# Nanobody substitutions against a Tuberaceae ankyrin

The target, an ankyrin from Tuberaceae: MGRIGALKILLERPDIDVNVENQKQESPLQHLLGKGDEATLRALLQDKRVDVNRPSKNGRAPIHEAIRRNRTIILGMLMEDSRINVNSVGHGGWAPLHLAIRMRNDKAFHMALEHPDINVNAQDESGQTPLHFAVRWEVAHMLVALVKRRDVKFDLTNIFGRTAFKYAVESGQVELAQLFPPDAGRV

The starting nanobody, numbered sequentially along its chain: QVQLVESGGGLVQAGGSLRLSCAASGRTFMIHEIGWFRQAPGKERDIVAAIQVATGSPYYADSVKGRFTISRDNAKNTVYLQMNSLKPEDTAVYYCNAEHDTEDDSGSSNSWGQGTQVTVSS

Co-folded model of the target and the binder:
Amino acid sequence: MGRIGALKILLERPDIDVNVENQKQESPLQHLLGKGDEATLRALLQDKRVDVNRPSKNGRAPIHEAIRRNRTIILGMLMEDSRINVNSVGHGGWAPLHLAIRMRNDKAFHMALEHPDINVNAQDESGQTPLHFAVRWEVAHMLVALVKRRDVKFDLTNIFGRTAFKYAVESGQVELAQLFPPDAGRV
Amino acid sequence: QVQLVESGGGLVQAGGSLRLSCAASGRTFMIHEIGWFRQAPGKERDIVAAIQVATGSPYYADSVKGRFTISRDNAKNTVYLQMNSLKPEDTAVYYCNAEHDTEDDSGSSNSWGQGTQVTVSS
Repeated sequence: MGRIGALKILLERPDIDVNVENQKQESPLQHLLGKGDEATLRALLQDKRVDVNRPSKNGRAPIHEAIRRNRTIILGMLMEDSRINVNSVGHGGWAPLHLAIRMRNDKAFHMALEHPDINVNAQDESGQTPLHFAVRWEVAHMLVALVKRRDVKFDLTNIFGRTAFKYAVESGQVELAQLFPPDAGRV
Repeated sequence: QVQLVESGGGLVQAGGSLRLSCAASGRTFMIHEIGWFRQAPGKERDIVAAIQVATGSPYYADSVKGRFTISRDNAKNTVYLQMNSLKPEDTAVYYCNAEHDTEDDSGSSNSWGQGTQVTVSS
């Protein structure tokens, strides 16, 4: 009887708390994610009582932890789950797109960008959008992907009054600035 | 932790000038931008001026353009806001903010000062 078999037997009980935290304040989902145990995590996700958005003790939602740890298969399982909040914010108000750009995680970035509920215009605590992040961290291919989105907004400013385009120009990043469409956030 | 201390506020007649200082101290992370914000009673905190640390590039809100100048002294780790031609509408608590990296590079943070009162009498 393997771990998955034992889990399935336990989950047959209607009265258990499938989100009960261990002594490290980790839910079962967060624990399996940390270990990278894809097979057991897949079995756990079949239970509708699981809170797929429950933060760990460090305040990170499962989707953020999967991106940070580069758990691509687990991230895919979470992204396909109808319960997931793909716009969960973590430290500094970072949404999943912010974190994927900062970590230069190409797979996570595209998985997030392709999700139907993704907010491509999420602003962190400094008012920075994914466009601002792509400029700040100099990730040209992610910037190109973002500017092609129909729903991207070029006029959003950070708390210091800068659009992503102005941020690129004023930071001396001429090559990145040239990737923006005409009239995009130039004011 | 980055600690910011504002100074230079006070009471001034309309048309006068004040110079605000924001001194940064404590453990220092990469600071990306430093800005001045103001909050009048019953209003939200609004951007006044900001300066990009790497380039010295300034930003000014429309309401202060031509009257206020932001500058930075890297040697003293201090940002200044020169406020000329002051109007009663400039009356507010002025706050300094620094946007900086966090220790683990998985977030950013904003450090705020405690504020300095500027009062412009008509």

All structures and outcomes here were computed predictions, untested by experiment.

## Step 1. Valine in place of Ser108

The binder's Ser108, in CDR3, lay against the target's Trp94 and hydrogen-bonded to it. What valine produced was weaker predicted binding, so serine stayed. Valine only grazed the target's Trp94, Arg136 and Trp137, and the binder's Asp104 and Asp105 lost their salt bridges. Removing the hydroxyl may have loosened the loop.

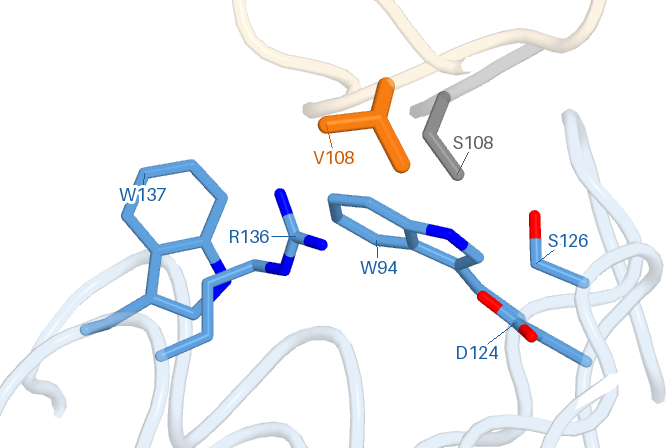
Valine (orange) in place of Ser108 (gray), with target residues including Trp94, Arg136 and Trp137 in blue. The close-ups each come from a single predicted structure, whose polar contacts are dashed; only those that persist from model to model count as bonds in the text.

## Step 2. Aspartate in place of Asn110

Asn110, also in the binder's CDR3, hydrogen-bonded to the target's Ser126. Aspartate proved a large downgrade to predicted binding and was dropped. The variant could not be placed reliably on the target. Possibly the negative charge was unwelcome near the target's Asp124 and Glu125.

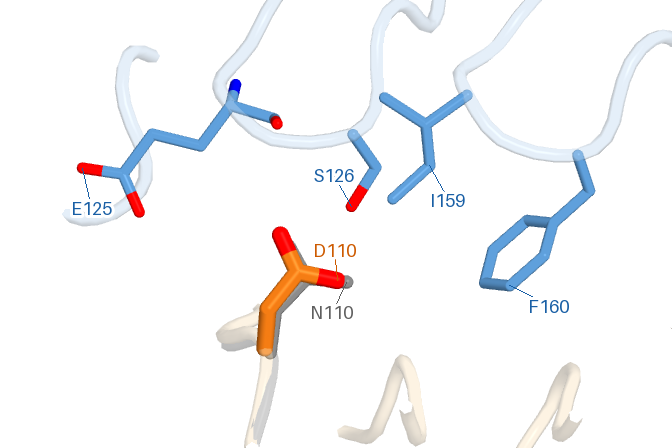
Aspartate in place of Asn110, overlaid on the earlier pose, with target Glu125 and Ser126.

## Step 3. Alanine in place of Gly107

The binder's Gly107, in CDR3, brushed the target's His91 and Trp94. With alanine, the binder was expected to bind more tightly, and this became the incumbent. The new methyl group rested on His91, probably adding a little buried surface while restricting a flexible loop.

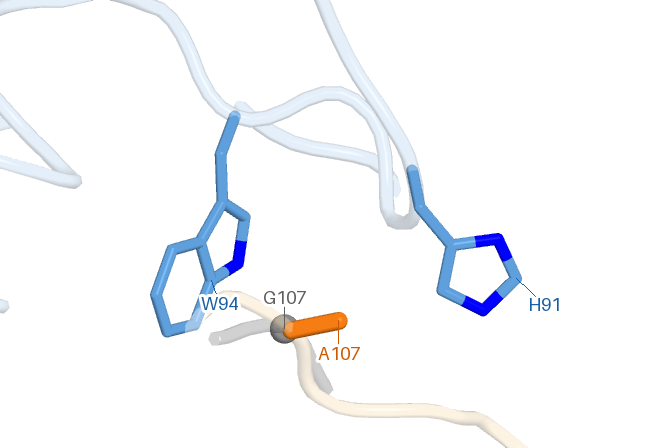
Alanine in place of Gly107, with target His91 and Trp94.

## Step 4. Tyrosine in place of Ala50

Ala50, in the binder's CDR2, sat against the target's Phe160. The predicted binding verdict on tyrosine: greatly worsened, so alanine remained. No dependable binding arrangement emerged. Phe160 was already surrounded by binder side chains, which probably left no room for another ring.

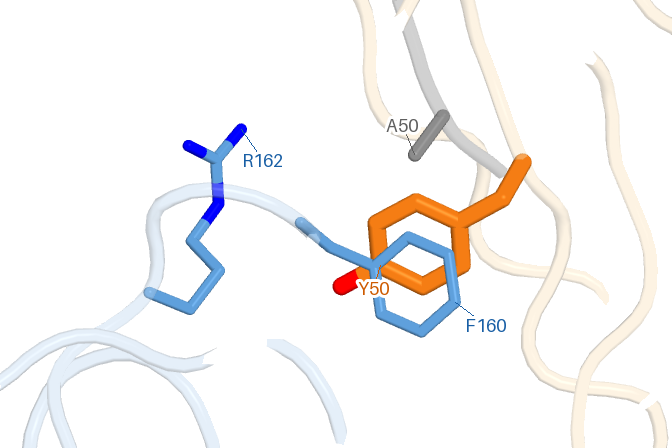
Tyrosine in place of Ala50, with target Phe160 and Arg162.

## Step 5. Glycine in place of Asn110

The incumbent's Asn110 still hydrogen-bonded to the target's Ser126. Glycine produced weaker modelled binding and was rejected. It made no lasting target contact, and the binder's Glu99 also left Ser126, bonding to the target's Gln128 instead. Together with step 2, this suggested that the neutral amide helped hold CDR3 against Ser126.

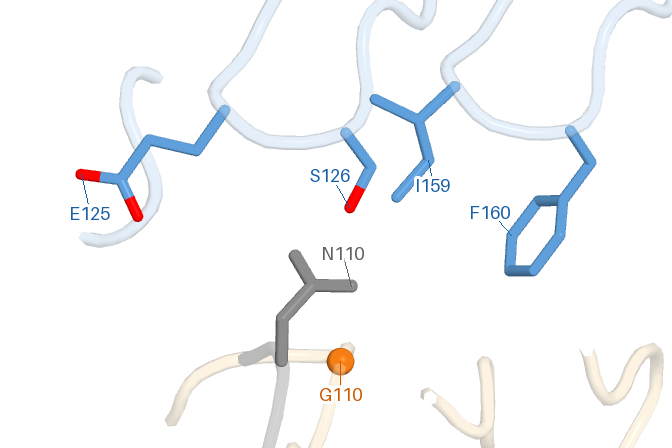
Glycine in place of Asn110, with target Glu125, Ser126 and Phe160.

## Step 6. Glycine in place of Ser106

The binder's Ser106, in CDR3, hydrogen-bonded to the target's Arg60. Glycine counted as a downgrade to predicted binding, and serine was kept. Glycine merely skimmed the target's Trp94 and Arg102. New contacts elsewhere, including a salt bridge from the binder's Asp105 to Arg60, apparently could not offset the lost bond or the added flexibility.

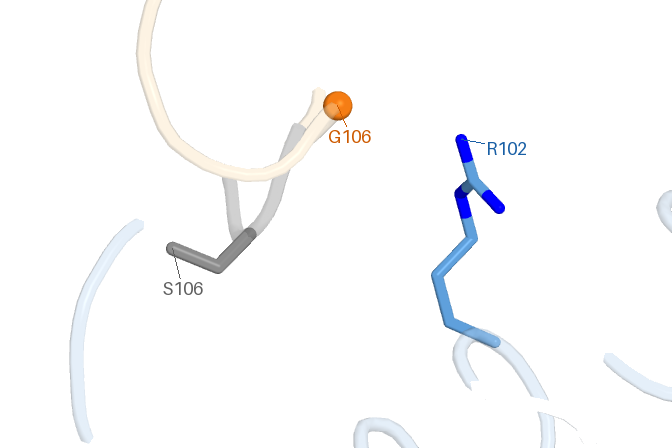
Glycine in place of Ser106, with the earlier binder overlaid on the new pose near target Arg102.

## Step 7. Isoleucine in place of Ser108

Now that it followed an alanine, the binder's Ser108 only lightly touched the target's Gly92, Trp94 and Asp124. With isoleucine, the binder was expected to bind less tightly, so the incumbent stood. Isoleucine did pack against Trp94, but like valine it lacked a hydroxyl, and hydrophobic contact alone seemed a poor fit for this partly polar patch.

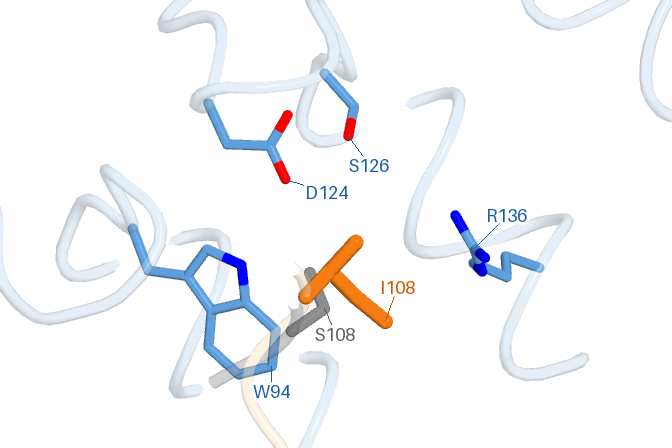
Isoleucine in place of Ser108, with target Trp94, Asp124 and Arg136.

## Step 8. Leucine in place of Ile51

Ile51, in the binder's CDR2, had only marginal contact with the target's Arg162. The computed verdict on leucine: binding roughly steady, and isoleucine stayed. Leucine was equally peripheral, which probably explained the tolerance. The binder's Glu33 gained contacts with the target's Asn158 and Tyr167, without evident benefit.

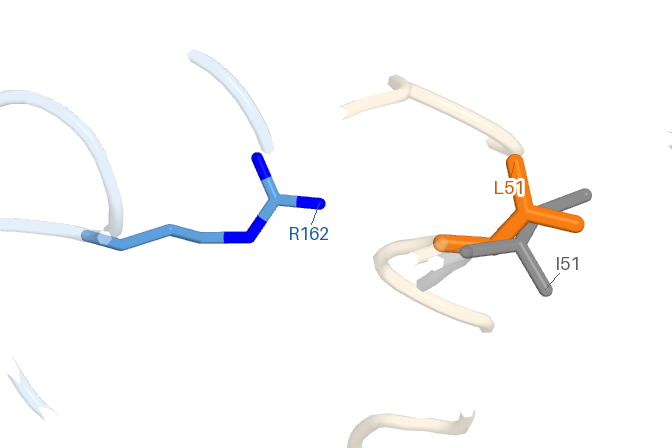
Leucine in place of Ile51, with target Arg162.

## Step 9. Threonine in place of Ser108

The incumbent's Ser108 remained in glancing contact with the target's Gly92, Trp94 and Asp124. What threonine produced was tighter predicted binding, and it was carried forward. It packed against Trp94. Since valine and isoleucine had both fared worse than serine, the likely advantage was adding a methyl group while keeping the hydroxyl.

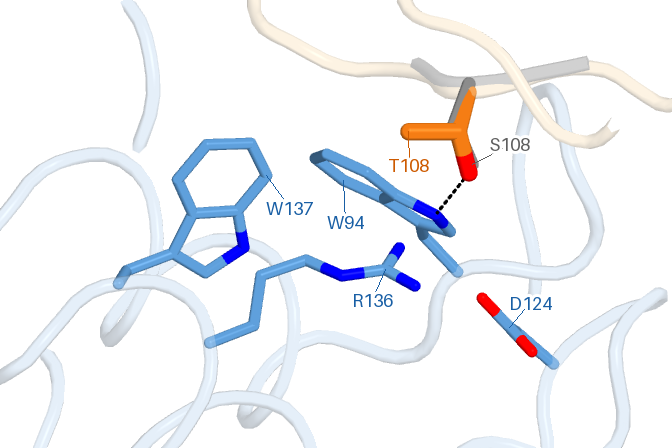
Threonine in place of Ser108, with target Trp94, Asp124 and Arg136.

## Step 10. Tyrosine in place of Glu99

The binder's Glu99, in CDR3, formed a salt bridge with the target's Arg136, hydrogen-bonded to Ser126 and leaned on Phe160, though it lay near the like-charged Asp124. Tyrosine was a severe downgrade to modelled binding and was discarded. It packed on the target's Ser126, Gln128 and Phe160 and bonded to Gln128, but the salt bridge and the bond to Ser126 vanished. Those losses, perhaps with the ring's bulk, seemed to outweigh any relief from repulsion.

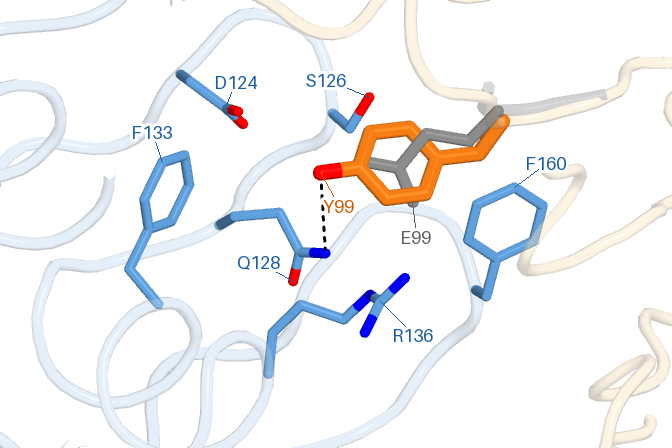
Tyrosine in place of Glu99, with target Ser126, Gln128, Arg136 and Phe160.

## Step 11. Glutamine in place of Tyr59

Tyr59, in the binder's CDR2, covered the target's Phe160 and Gly161. With glutamine, the binder was expected to bind far less tightly, so tyrosine remained. Glutamine touched the target's Phe160 and Tyr167, while the binder's His32, Glu33 and Gln52 each lost contacts. The flat ring had probably helped seat the whole binding face.

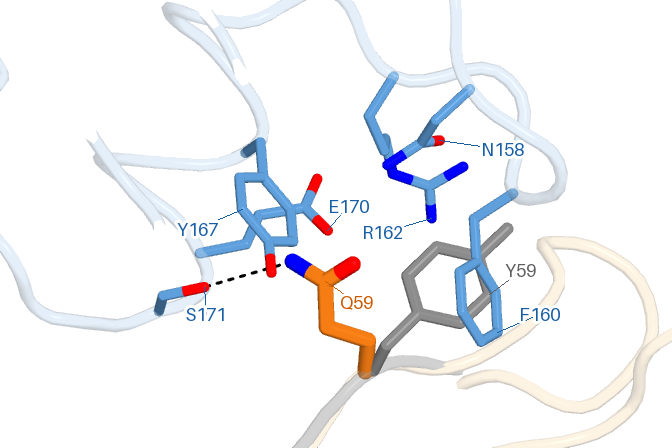
Glutamine in place of Tyr59, with the earlier binder overlaid on the new pose near target Phe160 and Tyr167.

## Step 12. Threonine in place of Ala107

The binder's Ala107 rested on the target's His91. The predicted verdict on threonine: binding essentially steady, leaving the incumbent unchanged. Threonine reached the target's Trp94 as well as His91, and the binder's Asp105 took over from Asp104 in pairing with the target's Arg60. A methyl group seemed to supply most of the available benefit.

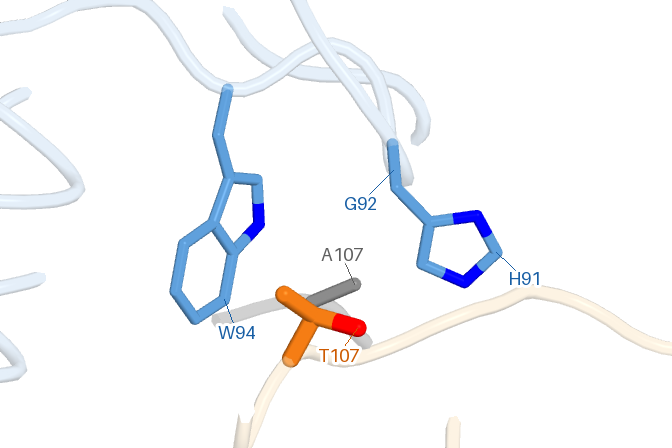
Threonine in place of Ala107, with target His91, Gly92 and Trp94.

## Step 13. Serine in place of Gly35

Gly35, in the binder's CDR1, only just reached the target's Phe160. Serine produced much weaker predicted binding and was not kept. The variant had no trustworthy placement on the target. Glycine's value may have been the space it left for Phe160, which even a small side chain could crowd.

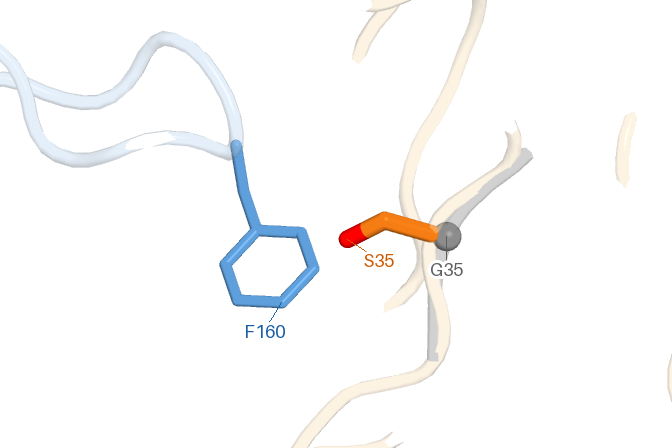
Serine in place of Gly35, overlaid on the earlier pose, with target Phe160.

## Step 14. Leucine in place of Gln52

The binder's Gln52, in CDR2, lay against the target's Ser171, hydrogen-bonding to its side chain and backbone. Leucine was an upgrade to predicted binding and entered the incumbent. It packed along the target's helix at Tyr167, Glu170 and Ser171. The binder's Ser57 gained a bond to the Glu170 backbone, and its Glu33 made the same new contacts as in step 8. Nonpolar packing apparently suited this surface better than glutamine's hydrogen bonds.

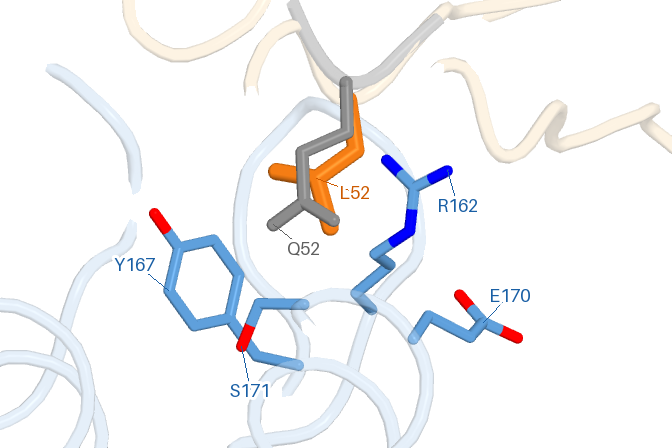
Leucine in place of Gln52, with target Tyr167, Glu170 and Ser171.

## Step 15. Aspartate in place of Glu99

The incumbent's Glu99 still engaged the target's Ser126, Arg136 and Phe160, close to Asp124. With aspartate, the binder was expected to bind about as tightly, and glutamate was retained. The shorter side chain preserved the salt bridge, the bond to Ser126 and the packing on Phe160. Set beside tyrosine, this suggested that the carboxylate mattered more than its exact reach.

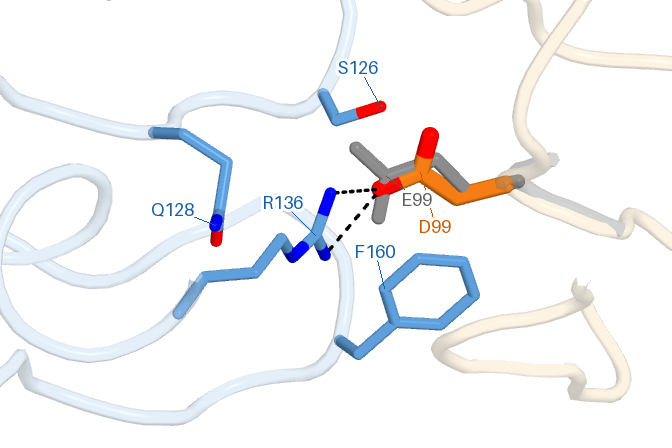
Aspartate in place of Glu99, with target Ser126, Arg136 and Phe160.

## What the predictions favored

The best design carried alanine in place of Gly107, threonine in place of Ser108 and leucine in place of Gln52. It was predicted to bind far better than the start, with a confidently modelled interface.

Its sequence: QVQLVESGGGLVQAGGSLRLSCAASGRTFMIHEIGWFRQAPGKERDIVAAILVATGSPYYADSVKGRFTISRDNAKNTVYLQMNSLKPEDTAVYYCNAEHDTEDDSATSNSWGQGTQVTVSS

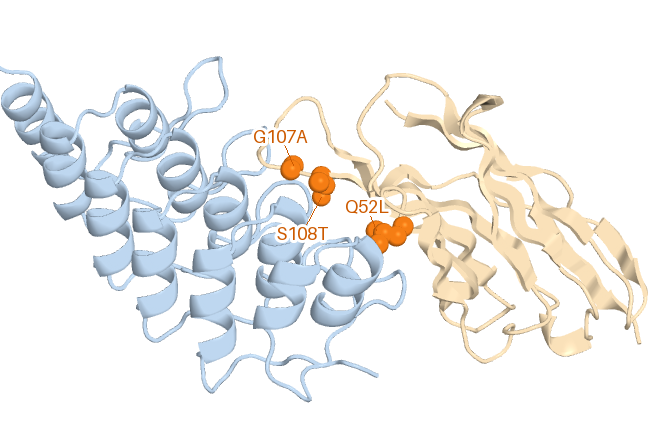
The final complex, with the target pale blue, the binder pale orange and the substituted side chains as orange spheres.

The interface centered on the target's Phe160, enclosed by the binder's Glu33, Phe37, Ile47, Ala50, Tyr59 and Glu99. Here the predictions favored an aromatic ring at binder position 59 and minimal side chains at 35 and 50. Nearby, Glu33 paired with the target's Arg162, and leucine at 52 suited the helix bearing Tyr167 and Ser171.

In CDR3, they favored an acid at 99 for the target's Arg136 and Ser126, a neutral amide at 110 for Ser126, and serine at 106 for Arg60. Alanine or threonine at 107 suited the target's His91, while threonine at 108 both packed against Trp94 and, in the final model, hydrogen-bonded to it.

The changes to avoid, by these predictions, were crowding the target's Phe160 and, in the binder, losing the ring at 59 or the acid at 99, using glycine at 106 or 110, adding negative charge at 110, and putting a purely hydrophobic side chain at 108.